Tuning an antibody Fv against a nucleoside diphosphate kinase regulator

The target is a nucleoside diphosphate kinase regulator from Burkholderiales, possibly just one domain of it. The site is largely helical, with contributions from nearby loops and a strand.

Target sequence: MNFSSSSSSSTLAAAPQPVRERTLTQLDHARLSRLLDSQDDPGEVLSEMLDMSEVVDPREIAADIVTMNSRVLLADAGGARPQELTLCYPEQAQASQGKVSVLSPVGASLLGAQVGRTVQWTPPGGAARQALVQALLYQPEAAGDFLR

Starting Fv: VH: EVQLQESGPSLVKPSQTLSLTCSVTGDSKSGGRWSWIRKFPGNKLEYMGYISRRGPRKYHPSLKSRISITRDTSKNQYYLQLNSVTTEDTATYYCARLILEYWGQGTSVTVSS VL: DIVLTQSPATLSVTPGDSVSLSCRASQSIFDFLHWYQQKSHESPRLLIKYATELASGIPSRFSGSGSGTDFTLSINSVETEDFGMYFCQQSFSRLRTFGGGTKLEIK

Predicted starting complex, target first:
Amino acid sequence: MNFSSSSSSSTLAAAPQPVRERTLTQLDHARLSRLLDSQDDPGEVLSEMLDMSEVVDPREIAADIVTMNSRVLLADAGGARPQELTLCYPEQAQASQGKVSVLSPVGASLLGAQVGRTVQWTPPGGAARQALVQALLYQPEAAGDFLR
Amino acid sequence: EVQLQESGPSLVKPSQTLSLTCSVTGDSKSGGRWSWIRKFPGNKLEYMGYISRRGPRKYHPSLKSRISITRDTSKNQYYLQLNSVTTEDTATYYCARLILEYWGQGTSVTVSS
Amino acid sequence: DIVLTQSPATLSVTPGDSVSLSCRASQSIFDFLHWYQQKSHESPRLLIKYATELASGIPSRFSGSGSGTDFTLSINSVETEDFGMYFCQQSFSRLRTFGGGTKLEIK
């Protein structure tokens, strides 16, 4: 039992989960490839994700992997209250409801991440930020929603 | 408007390496996937593989031991290298940006002794 | 590998006929299916993307339908310039594949 990990997550030194250790479902990979092909200047992180990540059948993905339309609990390194976010496609993004686009820096950092791992992103014009993927509150695949 | 043109030898001997160049004009974008496709006698198409922004990413498994796709961003050129060719590699070779409707004119390559 | 099976292999028609070409996938590919036309001595030309979306500059007599495993390209009132080869292609998996083609020829 790692009792201090919840308190030590606000003092994290853990390296962000690298892109090569991420996992995508085949359906998310296909849809995101379509999305990026329509972009004039797609984000570097998401493009690298699609090139390097492991791709599995939606029915075979582990239940603790962040997929498209997953709801995650994200714990900031600064010790603030964990934030609930839903990872979504750009047309569904709505900051007031915690729905973050996969094209955003934070959204791209979440895709394919495993619960218990750290993610990192750099907001436009800002310094790099880190957070713990504390929980996965909803994963479509774990709920049997393979078509979403 | 984007235009693609293939160039390279029309005749290659068995066991040699086929090397083709795709020259692209009218495109300044760095995104997307640039593909090589070939059409065999008998009108069968095969997707050989693509290169993304970071170099070759995916090749057809039947070719992966023999194929290399590379790019020179300063020349806006894309290259196909296919090693150890046989007569079964005789085909018309195309470079393309699939889904985006841009295809080269194609170049016919015969592999024969 | 995702196998795409096109039928029929050859379709002989008179200009003005309406026709349908079939493409069947060996597994679900959702709507990640595209249609191309290739006339003699020309490069392939994109007709339909993502099962149903008409590509830019393509006449409205062409249409696509289907999802999952069964897809159809329809040509309403075939014109003389429509004769040639038709291919389907899937982009669902990284290993993209083509169907074997349907030859549309004059009767």

Nothing here has been tested in an assay; all structures and changes in binding are model predictions. Numbering runs sequentially along each chain, not by an antibody scheme. Antibody residues are labelled heavy or light, and unlabelled ones are the target's. Each mutant is compared with the working design, the best one so far.

1. Heavy Arg54Gly + Arg57Ala. Heavy Arg54, in CDR-H2, lies against Glu44 and Glu48 and forms a salt bridge with Glu44, while heavy Arg57 has no lasting contact. The calculation rates the mutant about level with the start, which stays. Neither new residue engages the target, so that salt bridge appears dispensable here, perhaps because exposed ion pairs gain little over being hydrated.

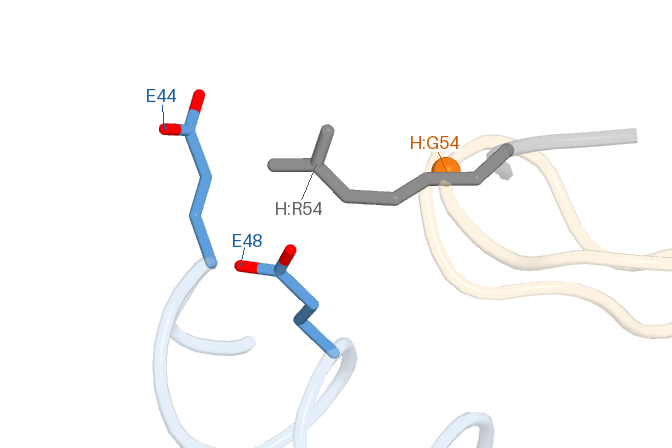
Heavy Arg54Gly beside Glu44 and Glu48, with the old side chain gray, the new one orange and target residues blue. Each close-up shows one of several predicted models, with close polar atoms joined by dashes; a bond that most other predictions lack is treated as absent in the text.

2. Heavy Arg33Gln + light Asp31Trp. In CDR-H1, heavy Arg33 only brushes His29, Ser33 and Leu50; in CDR-L1, light Asp31 pairs with Arg34. This mutant is expected to be a much weaker binder and is dropped. The model cannot place it confidently. Trading Arg34's charge partner for a bulky indole is a plausible cause, though the lost heavy-chain arginine may matter too.

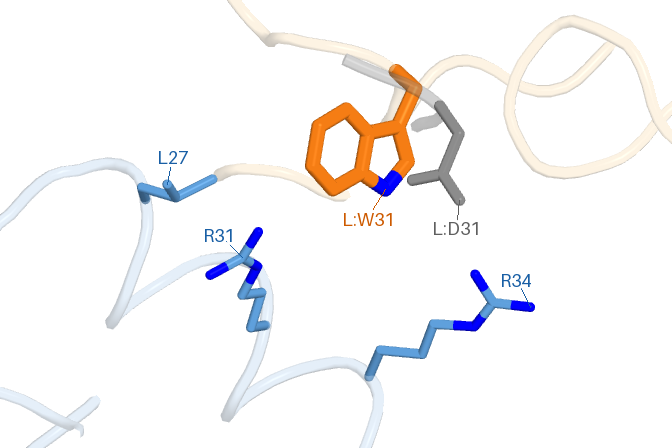
Light Asp31Trp with Leu27, Arg31 and Arg34.

3. Heavy Gly32Arg + light Phe92Tyr. Heavy Gly32 makes no stable contact, and light Phe92, in CDR-L3, rests on Gln26, Leu27 and Ala30. The calculation favors the pair, which becomes the working design. Light Tyr92 covers the same residues, and heavy Arg32 grazes Asp37, Gln39 and Asp40. New salt bridges join heavy Arg33 to Asp37 and heavy Arg53 to Glu44. A better fit of the basic heavy loops to this acidic stretch may be responsible, but the two replacements cannot be separated.

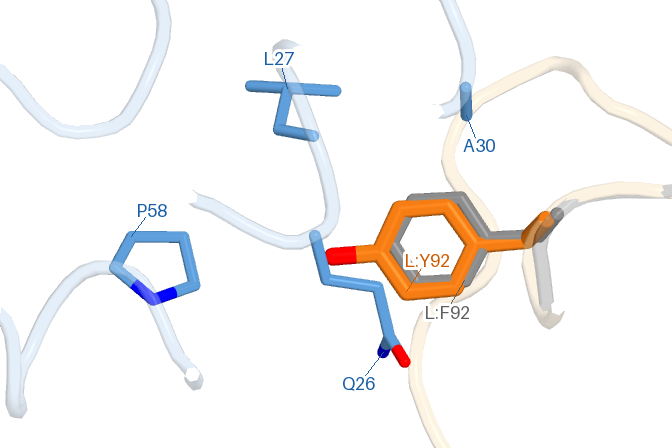
Light Phe92Tyr with Gln26, Leu27, Ala30 and Pro58.

4. Heavy Arg57Ala + Ile99Pro + light Ser93Gly. Heavy Arg57 is still unengaged, heavy Ile99 in CDR-H3 sits against Asp37, and light Ser93 skims Gln26. The result is expected to be a stronger binder, and all three carry forward. The contacts don't explain why: each new residue does much what the old one did, and heavy Arg53 loses its bridge to Glu44. Proline restricts a backbone and glycine frees it, so loop shape is one possibility.

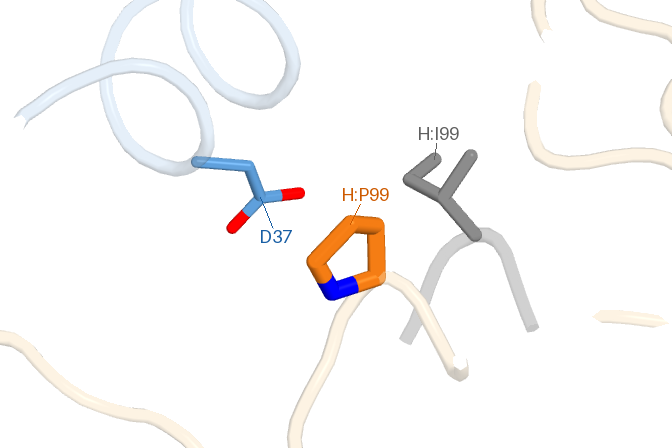
Heavy Ile99Pro next to Asp37.

5. Heavy Pro56Val + Lys58Phe. Both are in CDR-H2, where heavy Pro56 leans on Met52, and heavy Lys58 lies along Asp51 and hydrogen-bonds to its backbone. This mutant is favored by the calculation and takes over as the working design. Both new side chains press against Asp51. Heavy Lys29 gains a salt bridge to Asp40, and heavy Arg53 settles onto Pro42 and Ser47. Meanwhile heavy Lys29 leaves Asp41, heavy Ser30 leaves Glu44, and heavy Arg32 loses a hydrogen bond to the Gln39 backbone. The benefit may come from this reseating of the loops as much as from the new nonpolar surface.

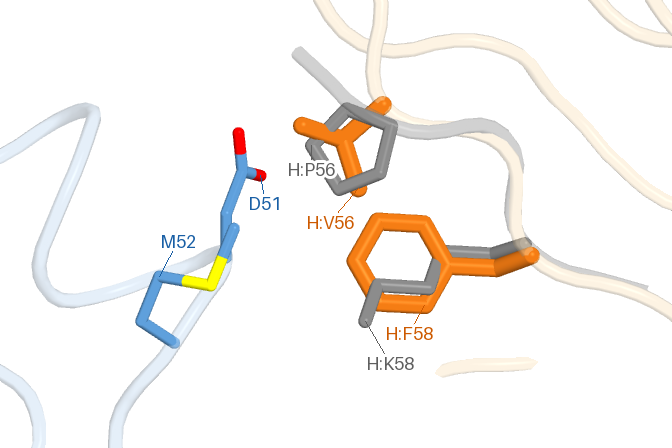
Heavy Pro56Val + Lys58Phe with Asp51 and Met52, the old binder overlaid on the new pose.

6. Heavy Ser30His + light Tyr92Thr + Arg94Ser. Heavy Ser30 now has no regular partner. Light Tyr92 covers Gln26 and Leu27 and hydrogen-bonds to Gln26 through its own backbone, while light Arg94 lies on His29 and bonds to the Leu50 backbone. The calculation strongly disfavors this one, so it is discarded. Only glancing contacts remain: heavy His30 with Asp40, light Thr92 with Gln26 and Ala30, and light Ser94 with His29. Light Asp31 also loses Arg34. The short side chains probably cannot reach the surface CDR-L3 was holding.

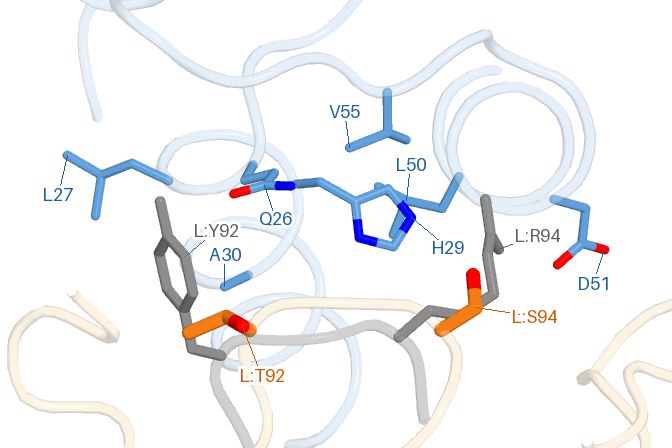
Light Tyr92Thr + Arg94Ser with Gln26, Leu27, His29, Ala30 and Leu50.

7. Light Tyr92His + Gly93Asn. Light Tyr92 holds Gln26 and Leu27, and light Gly93 just reaches Gln26. A far weaker binder is expected, and the working design stands. With no reliable pose, any explanation is tentative. A smaller, more polar ring may cover Leu27 poorly, or the loop may not accommodate asparagine.

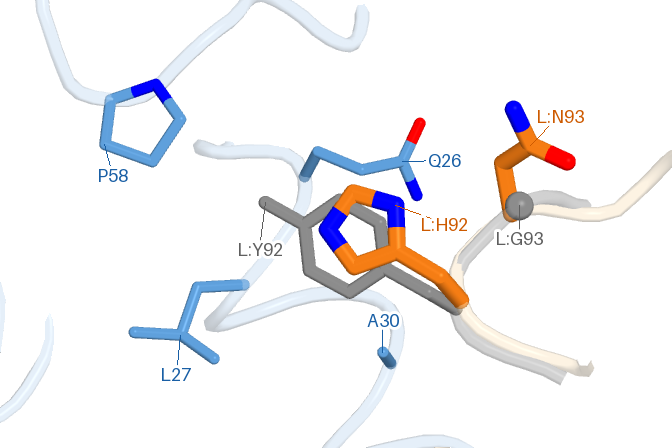
Light Tyr92His + Gly93Asn overlaid on the earlier design's pose, with Gln26, Leu27, Ala30 and Pro58.

8. Heavy Ser52Gly + Phe58Ile + light Tyr92Ile. Heavy Ser52 hydrogen-bonds to Asp51, heavy Phe58 lies against that same residue, and light Tyr92 sits on Gln26 and Leu27. The combination is disfavored by the calculation and set aside. Both heavy replacements hardly reach Asp51, which also loses heavy Arg54 and Val56. Light Ile92 meets Gln26 and Ala30 but not Leu27. Light Arg94 gains hydrogen bonds to the Asp51 and Ser53 backbones, apparently too little to offset loosening both patches.

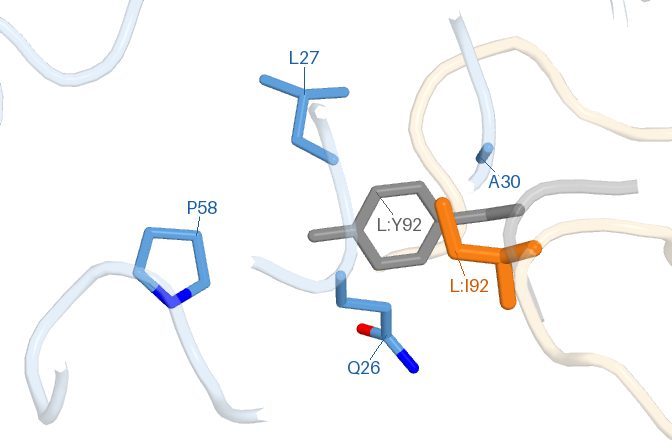
Light Tyr92Ile with Gln26, Leu27, Ala30 and Pro58.

9. Light Phe32Tyr + Tyr50Arg + Gly93His. Light Phe32 rests on Ala30 and Arg31, light Tyr50 in CDR-L2 lies against Arg34, and light Gly93 grazes Gln26. The mutant is expected to be a much weaker binder and is not kept. It docks differently, with light Tyr32 on Val45, light His93 brushing Glu44, and light Arg50 without a partner. Repulsion between that arginine and Arg34 in the original pose is a reasonable suspect, though it is not tested alone.

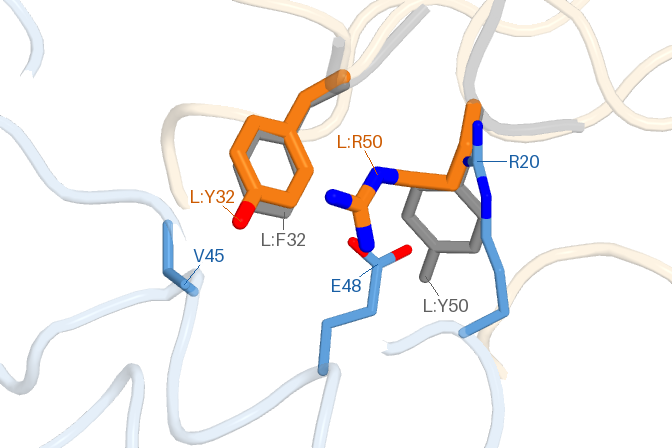
Light Phe32Tyr + Tyr50Arg with Arg20, Val45 and Glu48, the old binder overlaid on the new pose.

10. Heavy Arg53Phe + light Phe30Met. Heavy Arg53 lies over Pro42 and Ser47, and light Phe30 over Leu27 and Leu147. Predicted binding is essentially unchanged, and so is the working design. Heavy Phe53 spreads across Leu36, Asp37, Pro42, Ser47 and Leu50, and light Met30 keeps both leucines, but the bridge from light Asp31 to Arg34 disappears. Both positions seem to accept other nonpolar shapes, although a gain and a loss could be cancelling.

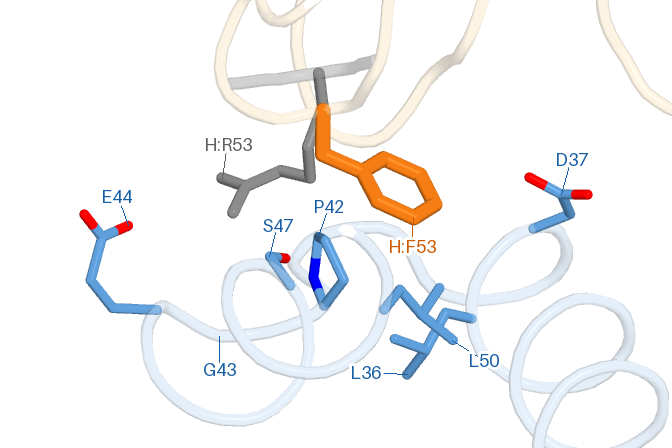
Heavy Arg53Phe with Leu36, Asp37, Pro42, Ser47 and Leu50.

11. Heavy Arg54Gln + Phe58Leu + light Ser91Thr. Heavy Arg54 now forms salt bridges with Glu44 and Asp51 and lies along Ser47 and Glu48. Heavy Phe58 covers Asp51, and light Ser91 skims Ala30. This is expected to be a weaker binder, so it goes no further. Heavy Gln54 only grazes the arginine's partners, heavy Leu58 loses contact, and light Thr91 behaves like the serine. The looser hold around Asp51 is the likely cost. Mutant 1 tolerates losing heavy Arg54, but in a design where it does not bridge to Asp51.

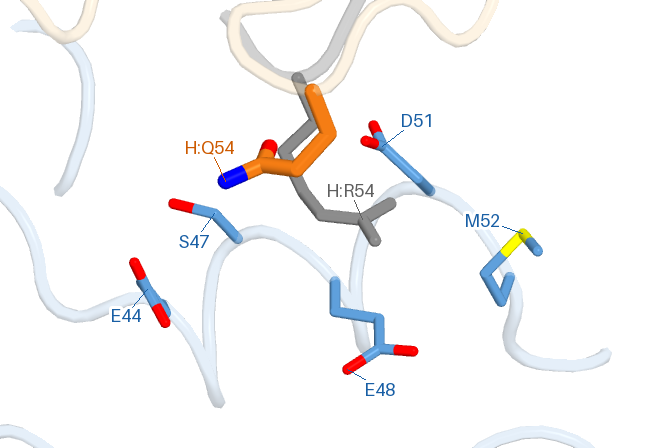
Heavy Arg54Gln with Glu44, Ser47, Glu48, Asp51 and Met52.

12. Heavy Gly31Ser + light Phe30Val. Heavy Gly31 sits at the edge of Asp40 and Pro42, and light Phe30 covers Leu27 and Leu147. The calculation has no real preference, and neither replacement is adopted. Heavy Ser31 hydrogen-bonds to the Asp40 backbone and meets Pro42, while light Val30 scarcely reaches the leucines. Either the effects offset each other or both are small.

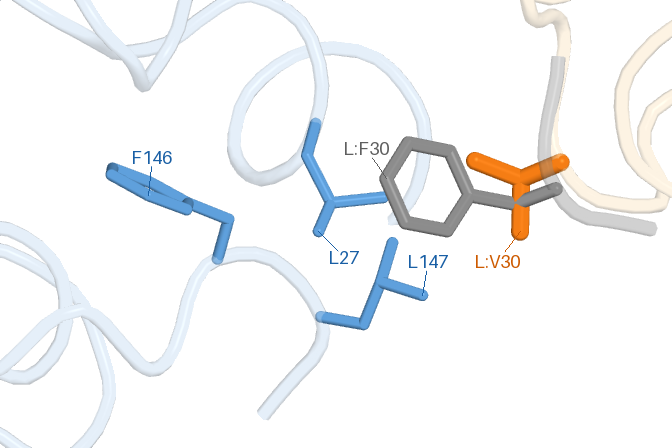
Light Phe30Val with Leu27, Phe146 and Leu147.

13. Heavy Gly31Glu + light Phe32Trp. Heavy Gly31 borders Asp40 and Pro42, and light Phe32 sits on Ala30 and Arg31. This pair is heavily disfavored by the calculation and is dropped. Heavy Glu31 finds no partner, light Trp32 adds Leu27 to the old contacts, and heavy Arg53 leaves Ser47. A carboxylate near Asp40 may be repelled, or the larger ring may disturb the fit despite touching more.

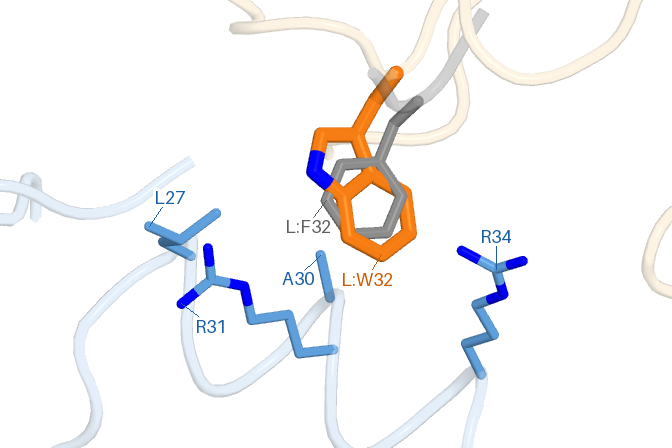
Light Phe32Trp with Leu27, Ala30, Arg31 and Arg34.

14. Heavy Lys29Arg + Arg33Lys + light Tyr50Asn. Heavy Lys29 pairs with Asp40, heavy Arg33 pairs with Asp37, and light Tyr50 lies against Arg34. The mutant is expected to bind about as well, leaving the working design in place. Both heavy-chain salt bridges survive, suggesting that either basic side chain will do. Light Asn50 stays against Arg34 and hydrogen-bonds to it, and light Phe32 also reaches Arg34, while light Glu53 loses its bridge there.

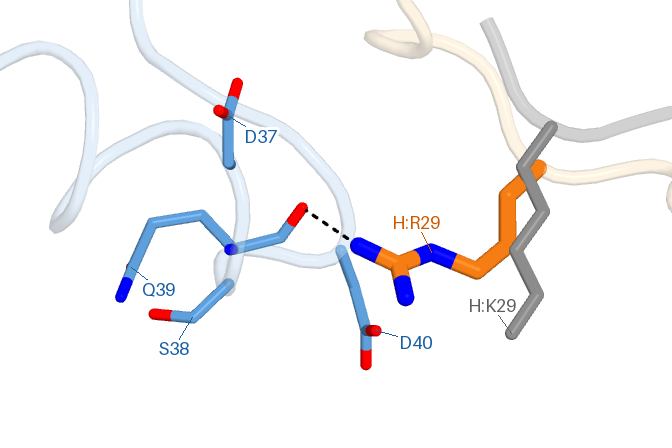
Heavy Lys29Arg with Asp37, Ser38, Gln39 and Asp40.

15. Heavy Lys29His + light Phe32Gly. Heavy Lys29 lies against Asp40 in a salt bridge, and light Phe32 covers Ala30 and Arg31. Again the calculation sees little difference, and the working design is retained. Heavy His29 still touches Asp40 but without the ion pair, and light Gly32 has no lasting contact. Neither the bridge nor the ring appears essential.

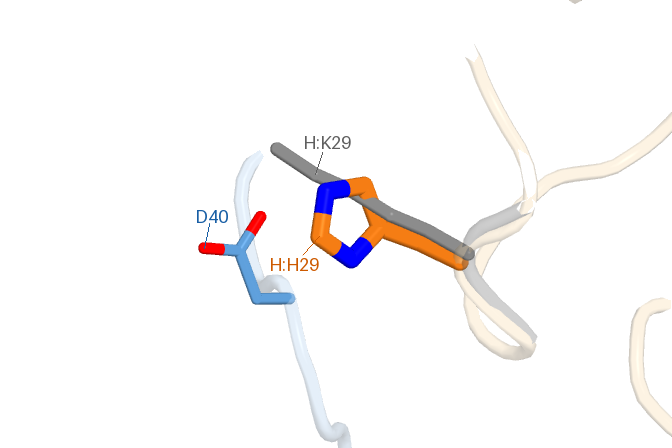
Heavy Lys29His beside Asp40.

The best design overall is mutant 5, carrying heavy Gly32Arg + Pro56Val + Arg57Ala + Lys58Phe + Ile99Pro and light Phe92Tyr + Ser93Gly. It is expected to be a much stronger binder than the start, and its interface is modelled with confidence.

Final Fv: VH: EVQLQESGPSLVKPSQTLSLTCSVTGDSKSGRRWSWIRKFPGNKLEYMGYISRRGVAFYHPSLKSRISITRDTSKNQYYLQLNSVTTEDTATYYCARLPLEYWGQGTSVTVSS VL: DIVLTQSPATLSVTPGDSVSLSCRASQSIFDFLHWYQQKSHESPRLLIKYATELASGIPSRFSGSGSGTDFTLSINSVETEDFGMYFCQQSYGRLRTFGGGTKLEIK

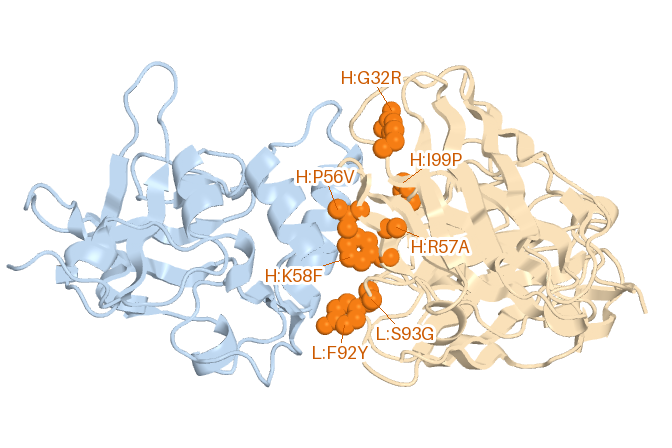
The final complex, with the target pale blue, the binder pale orange and side chains that differ from the start as orange spheres.

What the predictions favor, mostly judging from combined replacements, is a hold on both the Gln26 to Arg34 stretch and the acidic surface from Asp37 to Asp51. In the light chain, that means a large ring such as Tyr at 92 over Gln26 and Leu27, a long Arg at 94 reaching His29 and the Leu50 backbone, and acidic or neutral partners for Arg34 at 31, 50 and 53. In the heavy chain, it means a basic residue at 33 for Asp37, and Ser52, Arg54, Val56 and Phe58 gathered around Asp51.

Heavy 29 and 53 and light 30 look more forgiving, and light 32 can shrink to glycine. The predictions argue against shortening light 92 and 94, stripping contacts from Asp51, putting Trp at light 31, or placing like charges near Arg34 or Asp40. Enlarging light 32 or 93 also warrants caution, since it occurs only in disfavored mutants.